Client: My target is CdiI, a ribonuclease toxin immunity protein from Klebsiella: MSEYIFEKVDCDNDPEWVVKEFFNSLNLSGNLHFGVERIVDKCGFGIEDTYCHFPDLEGSDPDFYFQGIMFGVWGGEIVVDELTGYKYTLMASEKYCLIHPEEKHKFERLMNKLTYCS

My starting nanobody, numbered sequentially rather than by an antibody scheme, is: EVQLQESGGGLVQAGGSLRLSCAASGSTIRNFAMGWYRQAPGKQREVVAVIYSNGNTYYVDSVKGRFTISRDNAKNTVYLQMNSLKPEDTAVYYCNVRIGFRGRGEEWGKGTLVTVSS

In silico complex, binder last:
């Protein structure tokens, strides 16, 4: 039984591998629903070395000076455009619900919002 | 541990160009954000440009269209091409690598001085 949301992630040749490993790490720690909910609400978060952040160009912290959505894992950090970030979030939610159909009701509102934003 | 060494600074007349280089040693930089920051006399260090592992970039508004950040992962080096230089670009320029977010840290170079005369 696979517990990976994204299988066969290619860290050497996939320029977006960090996003896939981000969701895999969230799922392995039991935090996928929490993480998807935070992303839908545009609220940054971190759980150990796994993190997602949104820009704050008007603030004083240059760590938040970027355009798009930031994803990080142990060994990598990437910023992708919003459409790409929301697309992966939707994909991760859909794959999770295929593995855990009994939890689909927890994701319905979130996936509807992600479909509208994709 | 990553060590960073900047080069390419110097004195240039307004309207001129310089290319800064930052060579990294100790570890590969391909998966991390790399940046250029600058500090003018009497001012706080400010972000100039950042490049992410997938090639996405960020520039502060005052340099947009004039400066270009790039990376060469085979040479473990990041560059800053500075065109149409202005006296207000005078500063010590620092290279930086971000090894994760909050709780990991950043490594900084020693800096290279850029002086733009009017």

Where does it sit?

Consultant: Its loops cover the target's Asp12, Trp17, Tyr51, His53, the stretch from Pro62 to Phe66, and Gly75 to Val79. All structures and outcomes here are computed, not measured.

Client: The first step is Y52H in CDR2, where the binder's Tyr52 rests against target Phe66 and Val79. How does that change binding?

Consultant: It boosts predicted binding, and carries forward. His52 keeps Phe66, meets Asp63 and hydrogen-bonds to the target backbone at Pro62 and Tyr65. The smaller ring may suit this loop, though neighboring contacts shift too.

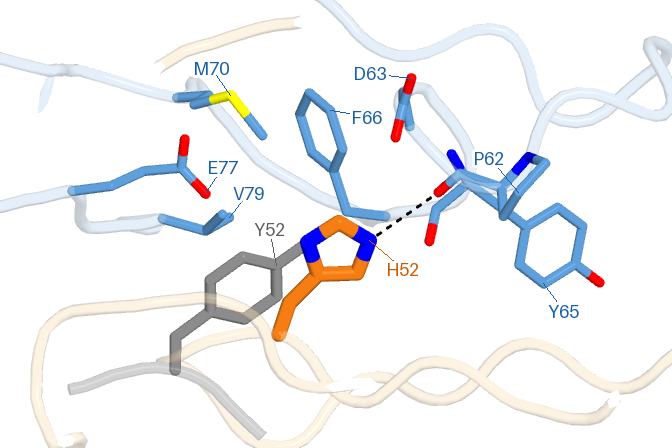
Y52H near target Pro62, Asp63, Tyr65 and Phe66, with the old side chain gray, the new orange and the target blue. Dashes in these pictures mark polar contacts in a single prediction; the text counts only contacts that most of the models share.

Client: In CDR3, Phe101 nestles among target Tyr51, His53, Asp63, Phe64 and Met70. Is F101N deleterious?

Consultant: Yes, severely, in the prediction, and no reliable complex emerges. Small, polar asparagine probably cannot fill this largely aromatic pocket.

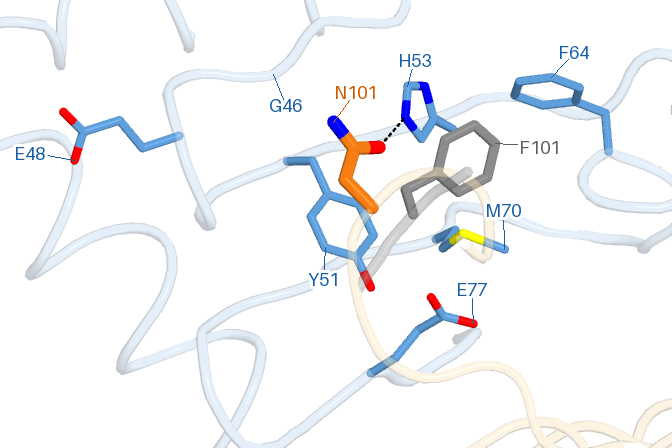
F101N with target Tyr51, His53, Phe64 and Met70.

Client: Asn31 in CDR1 hydrogen-bonds to target Trp17, touches Gly76 and pairs backbones with Glu77. Tyr58 in CDR2 bonds to the target's Ser60 backbone and lies against Pro62 and Tyr65. Would N31R+Y58F be a step backward?

Consultant: Yes, modelled binding worsens sharply, leaving the placement uncertain. Arginine may crowd Trp17, and phenylalanine lacks the hydrogen-bonding hydroxyl; either could be responsible.

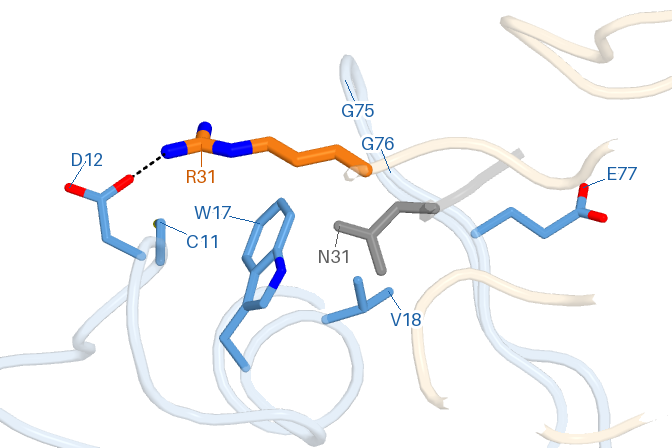
N31R with target Trp17, Gly76 and Glu77.

Client: Gly100 grazes target Tyr51 and Glu77, beside Phe101 in its pocket. What is the net effect of G100I+F101T?

Consultant: A large predicted loss, without a dependable pose. Losing the ring again is a plausible cause, but isoleucine could also restrict the loop.

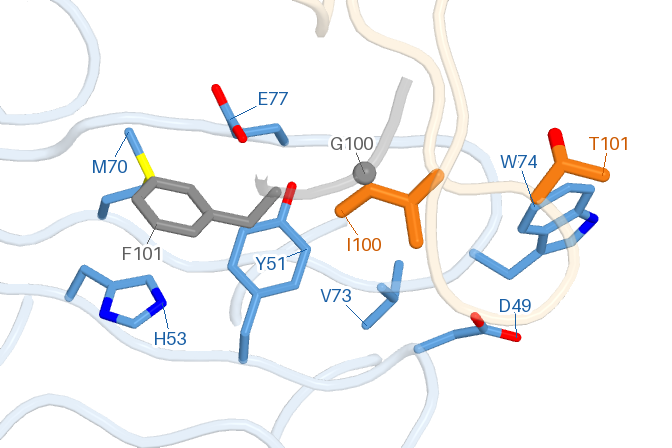
G100I+F101T laid onto the earlier pose, near target Tyr51, His53 and Met70.

Client: In CDR2, Ser53 bonds to the target's Val79 backbone, while Asn54 touches Val79 and bonds to the Gln67 backbone. Does S53G+N54Q reduce affinity?

Consultant: Yes, predicted affinity falls steeply, and the arrangement is unresolved. Removing a hydroxyl and lengthening an amide might each disrupt these short-range bonds.

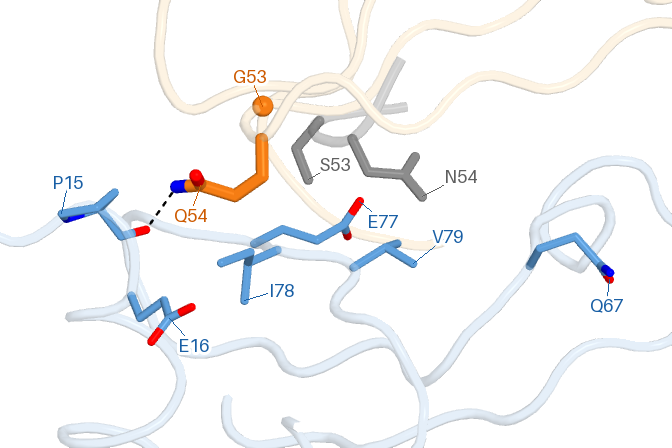
S53G+N54Q with target Gln67 and Val79.

Client: Nearby, Asn56 leans on target Phe66 and bonds to the Gln67 backbone. Is N56Q stronger or weaker than the best design so far?

Consultant: Weaker, as modelled. Gln56 keeps the bond but loses Phe66, and the binder's Val50 and His52 let go of target Pro62. The extra length seems to displace CDR2.

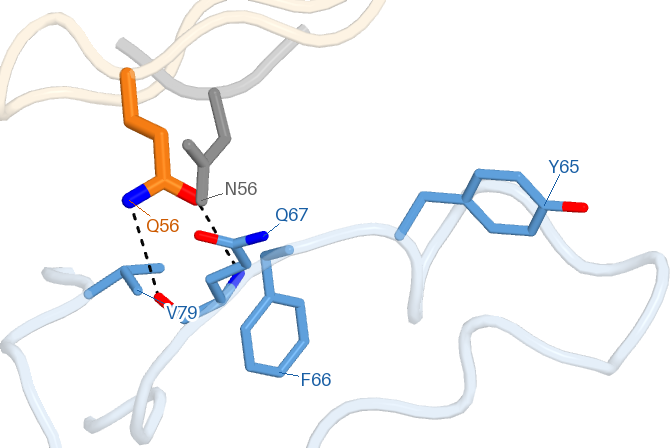
N56Q with target Phe66 and Gln67.

Client: How does N56S, at that same contact with Phe66 and Gln67, change binding?

Consultant: It improves predicted binding and is kept. Ser56 makes the same contacts, so they don't explain the gain; a shorter side chain may simply fit more easily.

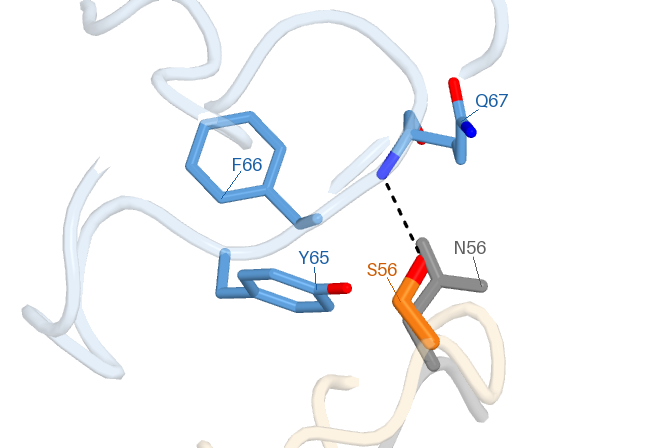
N56S with target Phe66 and Gln67.

Client: Thr57 in CDR2 only brushes target Tyr65. Arg104 in CDR3 forms a salt bridge with target Asp49 and bonds to the Glu48 backbone. Is T57S+R104I deleterious?

Consultant: No, it is predicted to be advantageous, and both substitutions stay. Ser57 still only brushes Tyr65, Ile104 has no lasting partner, and the binder's Arg102 leaves target Phe64. The contacts don't account for the gain, and neither substitution can be credited alone.

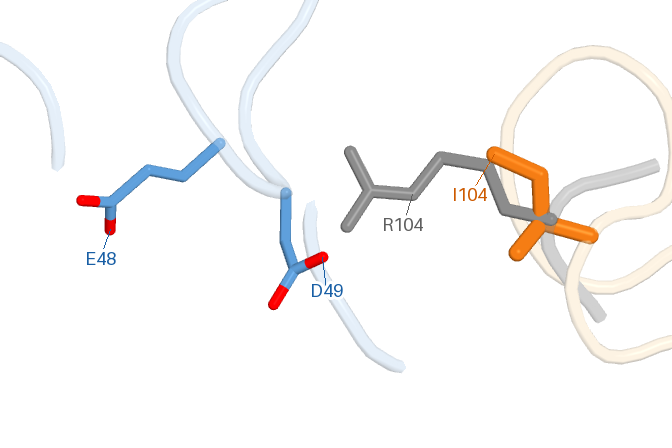
R104I with target Glu48 and Asp49.

Client: Ser53 bonds to the target backbone at Val79, and Ser56 at Gln67 while touching Phe66. Would S53I+S56R set the binder back?

Consultant: Yes, computed binding is far worse, with no trustworthy pose. Both replacements add bulk where CDR2 approaches the target closely, which may prevent it from seating.

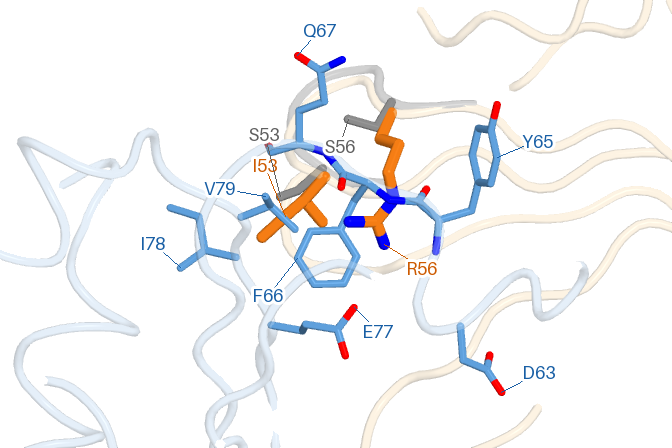
S53I+S56R laid onto the earlier pose, near target Phe66, Gln67 and Val79.

Client: Phe32 in CDR1 covers target Gly75; His52 bonds to the Pro62 backbone and touches Asp63 and Phe66. What is the net effect of F32Y+H52Y?

Consultant: Essentially none is predicted, so neither is kept. Tyr32 adds a bond to Gly75's backbone. Tyr52 bonds to the Pro62 and Asp63 backbones and touches Phe66, Met70 and Val79, while the binder's Val50 loses Pro62. The substitutions may offset each other, or histidine's advantage may depend on its surroundings.

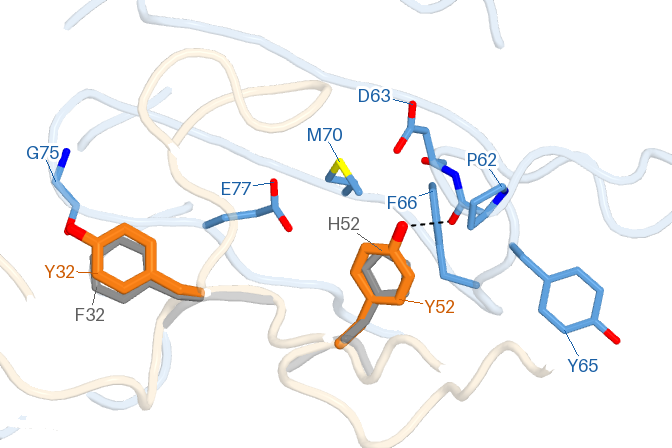
F32Y+H52Y with target Pro62, Asp63, Phe66 and Gly75.

Client: Val50 in CDR2 sits against target Pro62, and Asn54 spans Gln67 and Val79. Does V50D+N54V reduce affinity?

Consultant: Yes, expected affinity drops greatly, and no convincing complex forms. Aspartate brings negative charge to a nonpolar contact on an acidic loop, and valine's side chain cannot hydrogen-bond. Either might be enough.

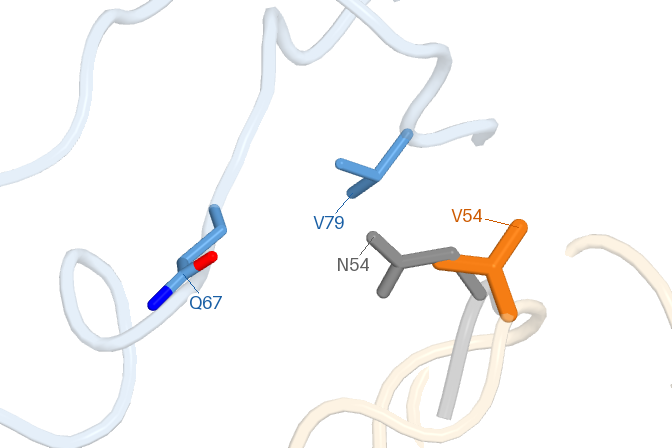
N54V laid onto the earlier pose, near target Gln67 and Val79.

Client: Asn31 now touches target Val18 as well as Trp17, Gly76 and Glu77. Is N31K stronger or weaker?

Consultant: Much weaker in the prediction, with its position in doubt. This lone substitution suggests the spot needs a compact polar group rather than a long cation, despite the acidic residues nearby.

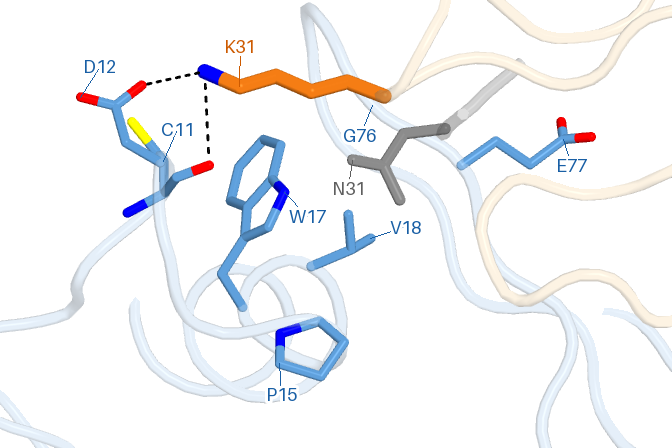
N31K with target Trp17, Val18 and Glu77.

Client: Tyr58 lies along target Ser60, Pro62 and Tyr65, bonding to Ser60's backbone. What does Y58R do to binding?

Consultant: It badly erodes predicted binding, and no pose is reliable. Flexible arginine probably cannot replace a flat ring against proline and tyrosine.

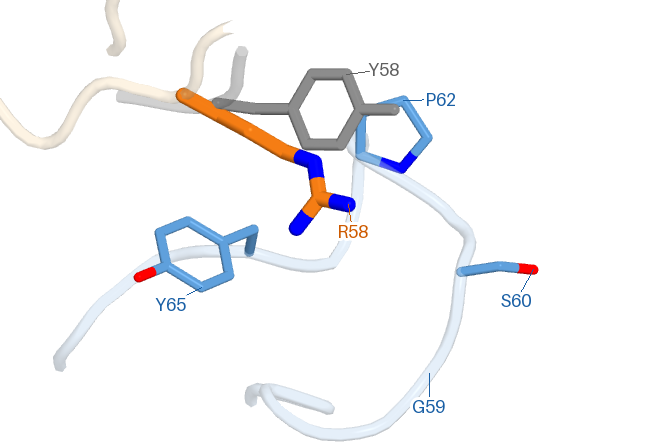
Y58R with target Ser60, Pro62 and Tyr65.

Client: Is F101Y deleterious, given Phe101's contacts with target Tyr51, His53, Asp63, Phe64 and Met70?

Consultant: No, it is modelled as neutral and isn't adopted. Tyr101 retains only Tyr51 and His53, but the binder's Ile99 reaches target Trp74, and Gly100's backbone bonds to Tyr51. Keeping a ring, with these additions, may compensate.

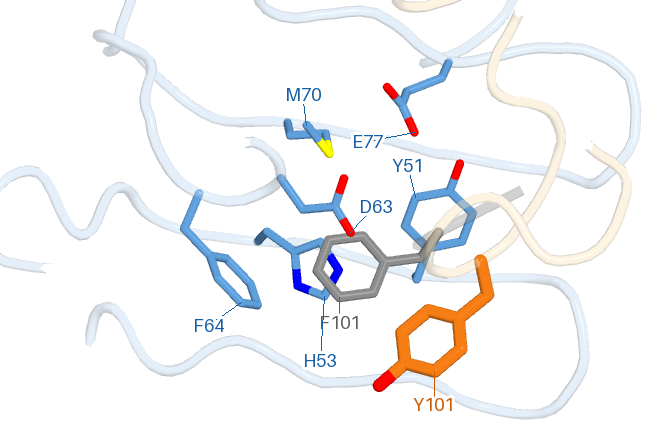
F101Y with target Tyr51, His53, Phe64 and Met70.

Client: Ser56 touches target Phe66 and bonds to Gln67's backbone. Would S56M be a step backward?

Consultant: Yes, predicted binding worsens greatly. Met56 merely touches Gln67, losing both the bond and Phe66, and the binder's Asn54 loses its Gln67 bond too. A long nonpolar side chain seems to unsettle the turn.

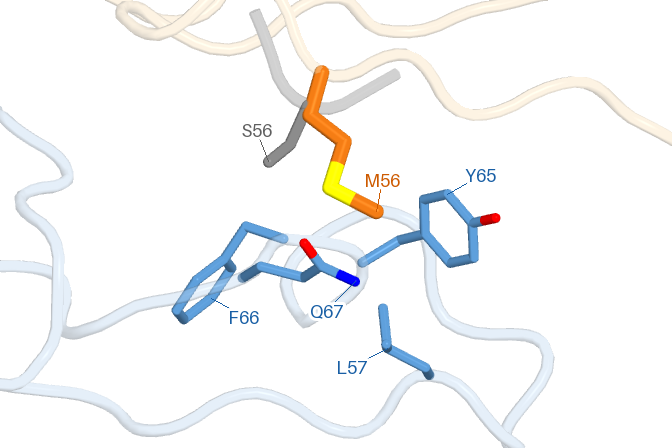
S56M with target Phe66 and Gln67.

Client: Gly100 skims target Tyr51 and Glu77, while Phe101 fills the aromatic pocket. What is the net effect of G100L+F101R?

Consultant: A net loss in computed binding. Leu100 takes over target Tyr51, His53, Asp63 and Phe64, while Arg101 lies against Asp49, Tyr51 and Trp74. The binder's Arg102 loses its salt bridge to target Asp61. Leucine may partly stand in for the ring.

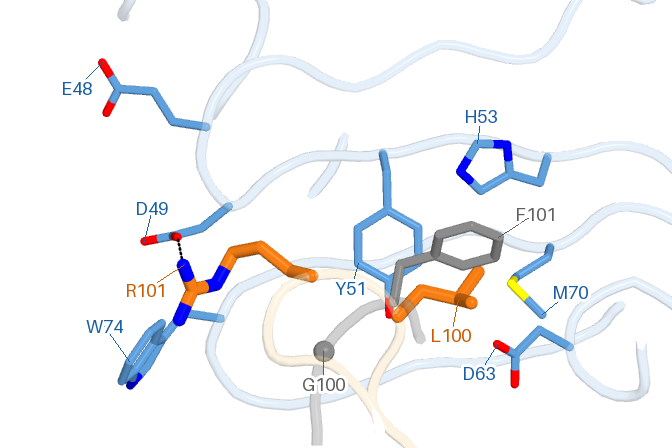
G100L+F101R with target Asp49, Tyr51, His53 and Trp74.

Client: Which design comes out best overall?

Consultant: The one carrying Y52H+N56S+T57S+R104I, predicted to bind far better than the start, with a confidently modelled interface: EVQLQESGGGLVQAGGSLRLSCAASGSTIRNFAMGWYRQAPGKQREVVAVIHSNGSSYYVDSVKGRFTISRDNAKNTVYLQMNSLKPEDTAVYYCNVRIGFRGIGEEWGKGTLVTVSS

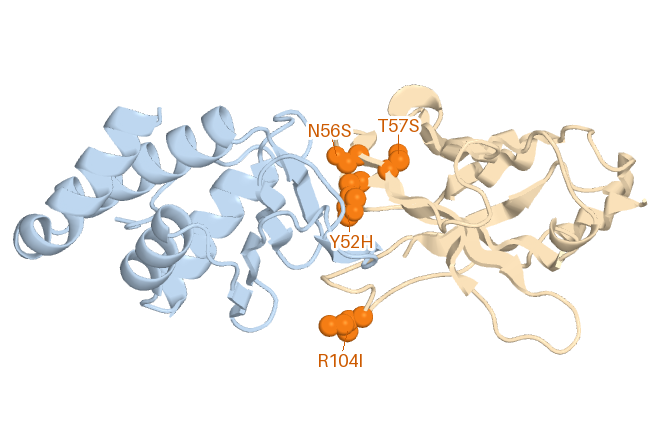
The final complex, target pale blue and binder pale orange, with changed side chains as orange spheres.

Client: So what does this target want from a binder?

Consultant: The predictions favor an aromatic ring at binder position 101, phenylalanine or tyrosine, against target Tyr51 and His53. They favor compact Asn31 beside target Trp17, and Tyr58 along target Pro62 and Tyr65.

In CDR2 they favor polar groups that reach the target's backbone: His52 at Pro62, and small Ser56 at Gln67. Ser53, Asn54 and nonpolar Val50 look worth keeping, though they change only in pairs. The binder's Arg98 and Arg102 pair with the acidic loop holding target Asp61 and Asp63, whereas Arg104's salt bridge appears dispensable.

They disfavor long side chains at 56, long cations at 31 and 58, and giving up the ring at 101. Although the target is acidic, fit appears to matter more than added positive charge.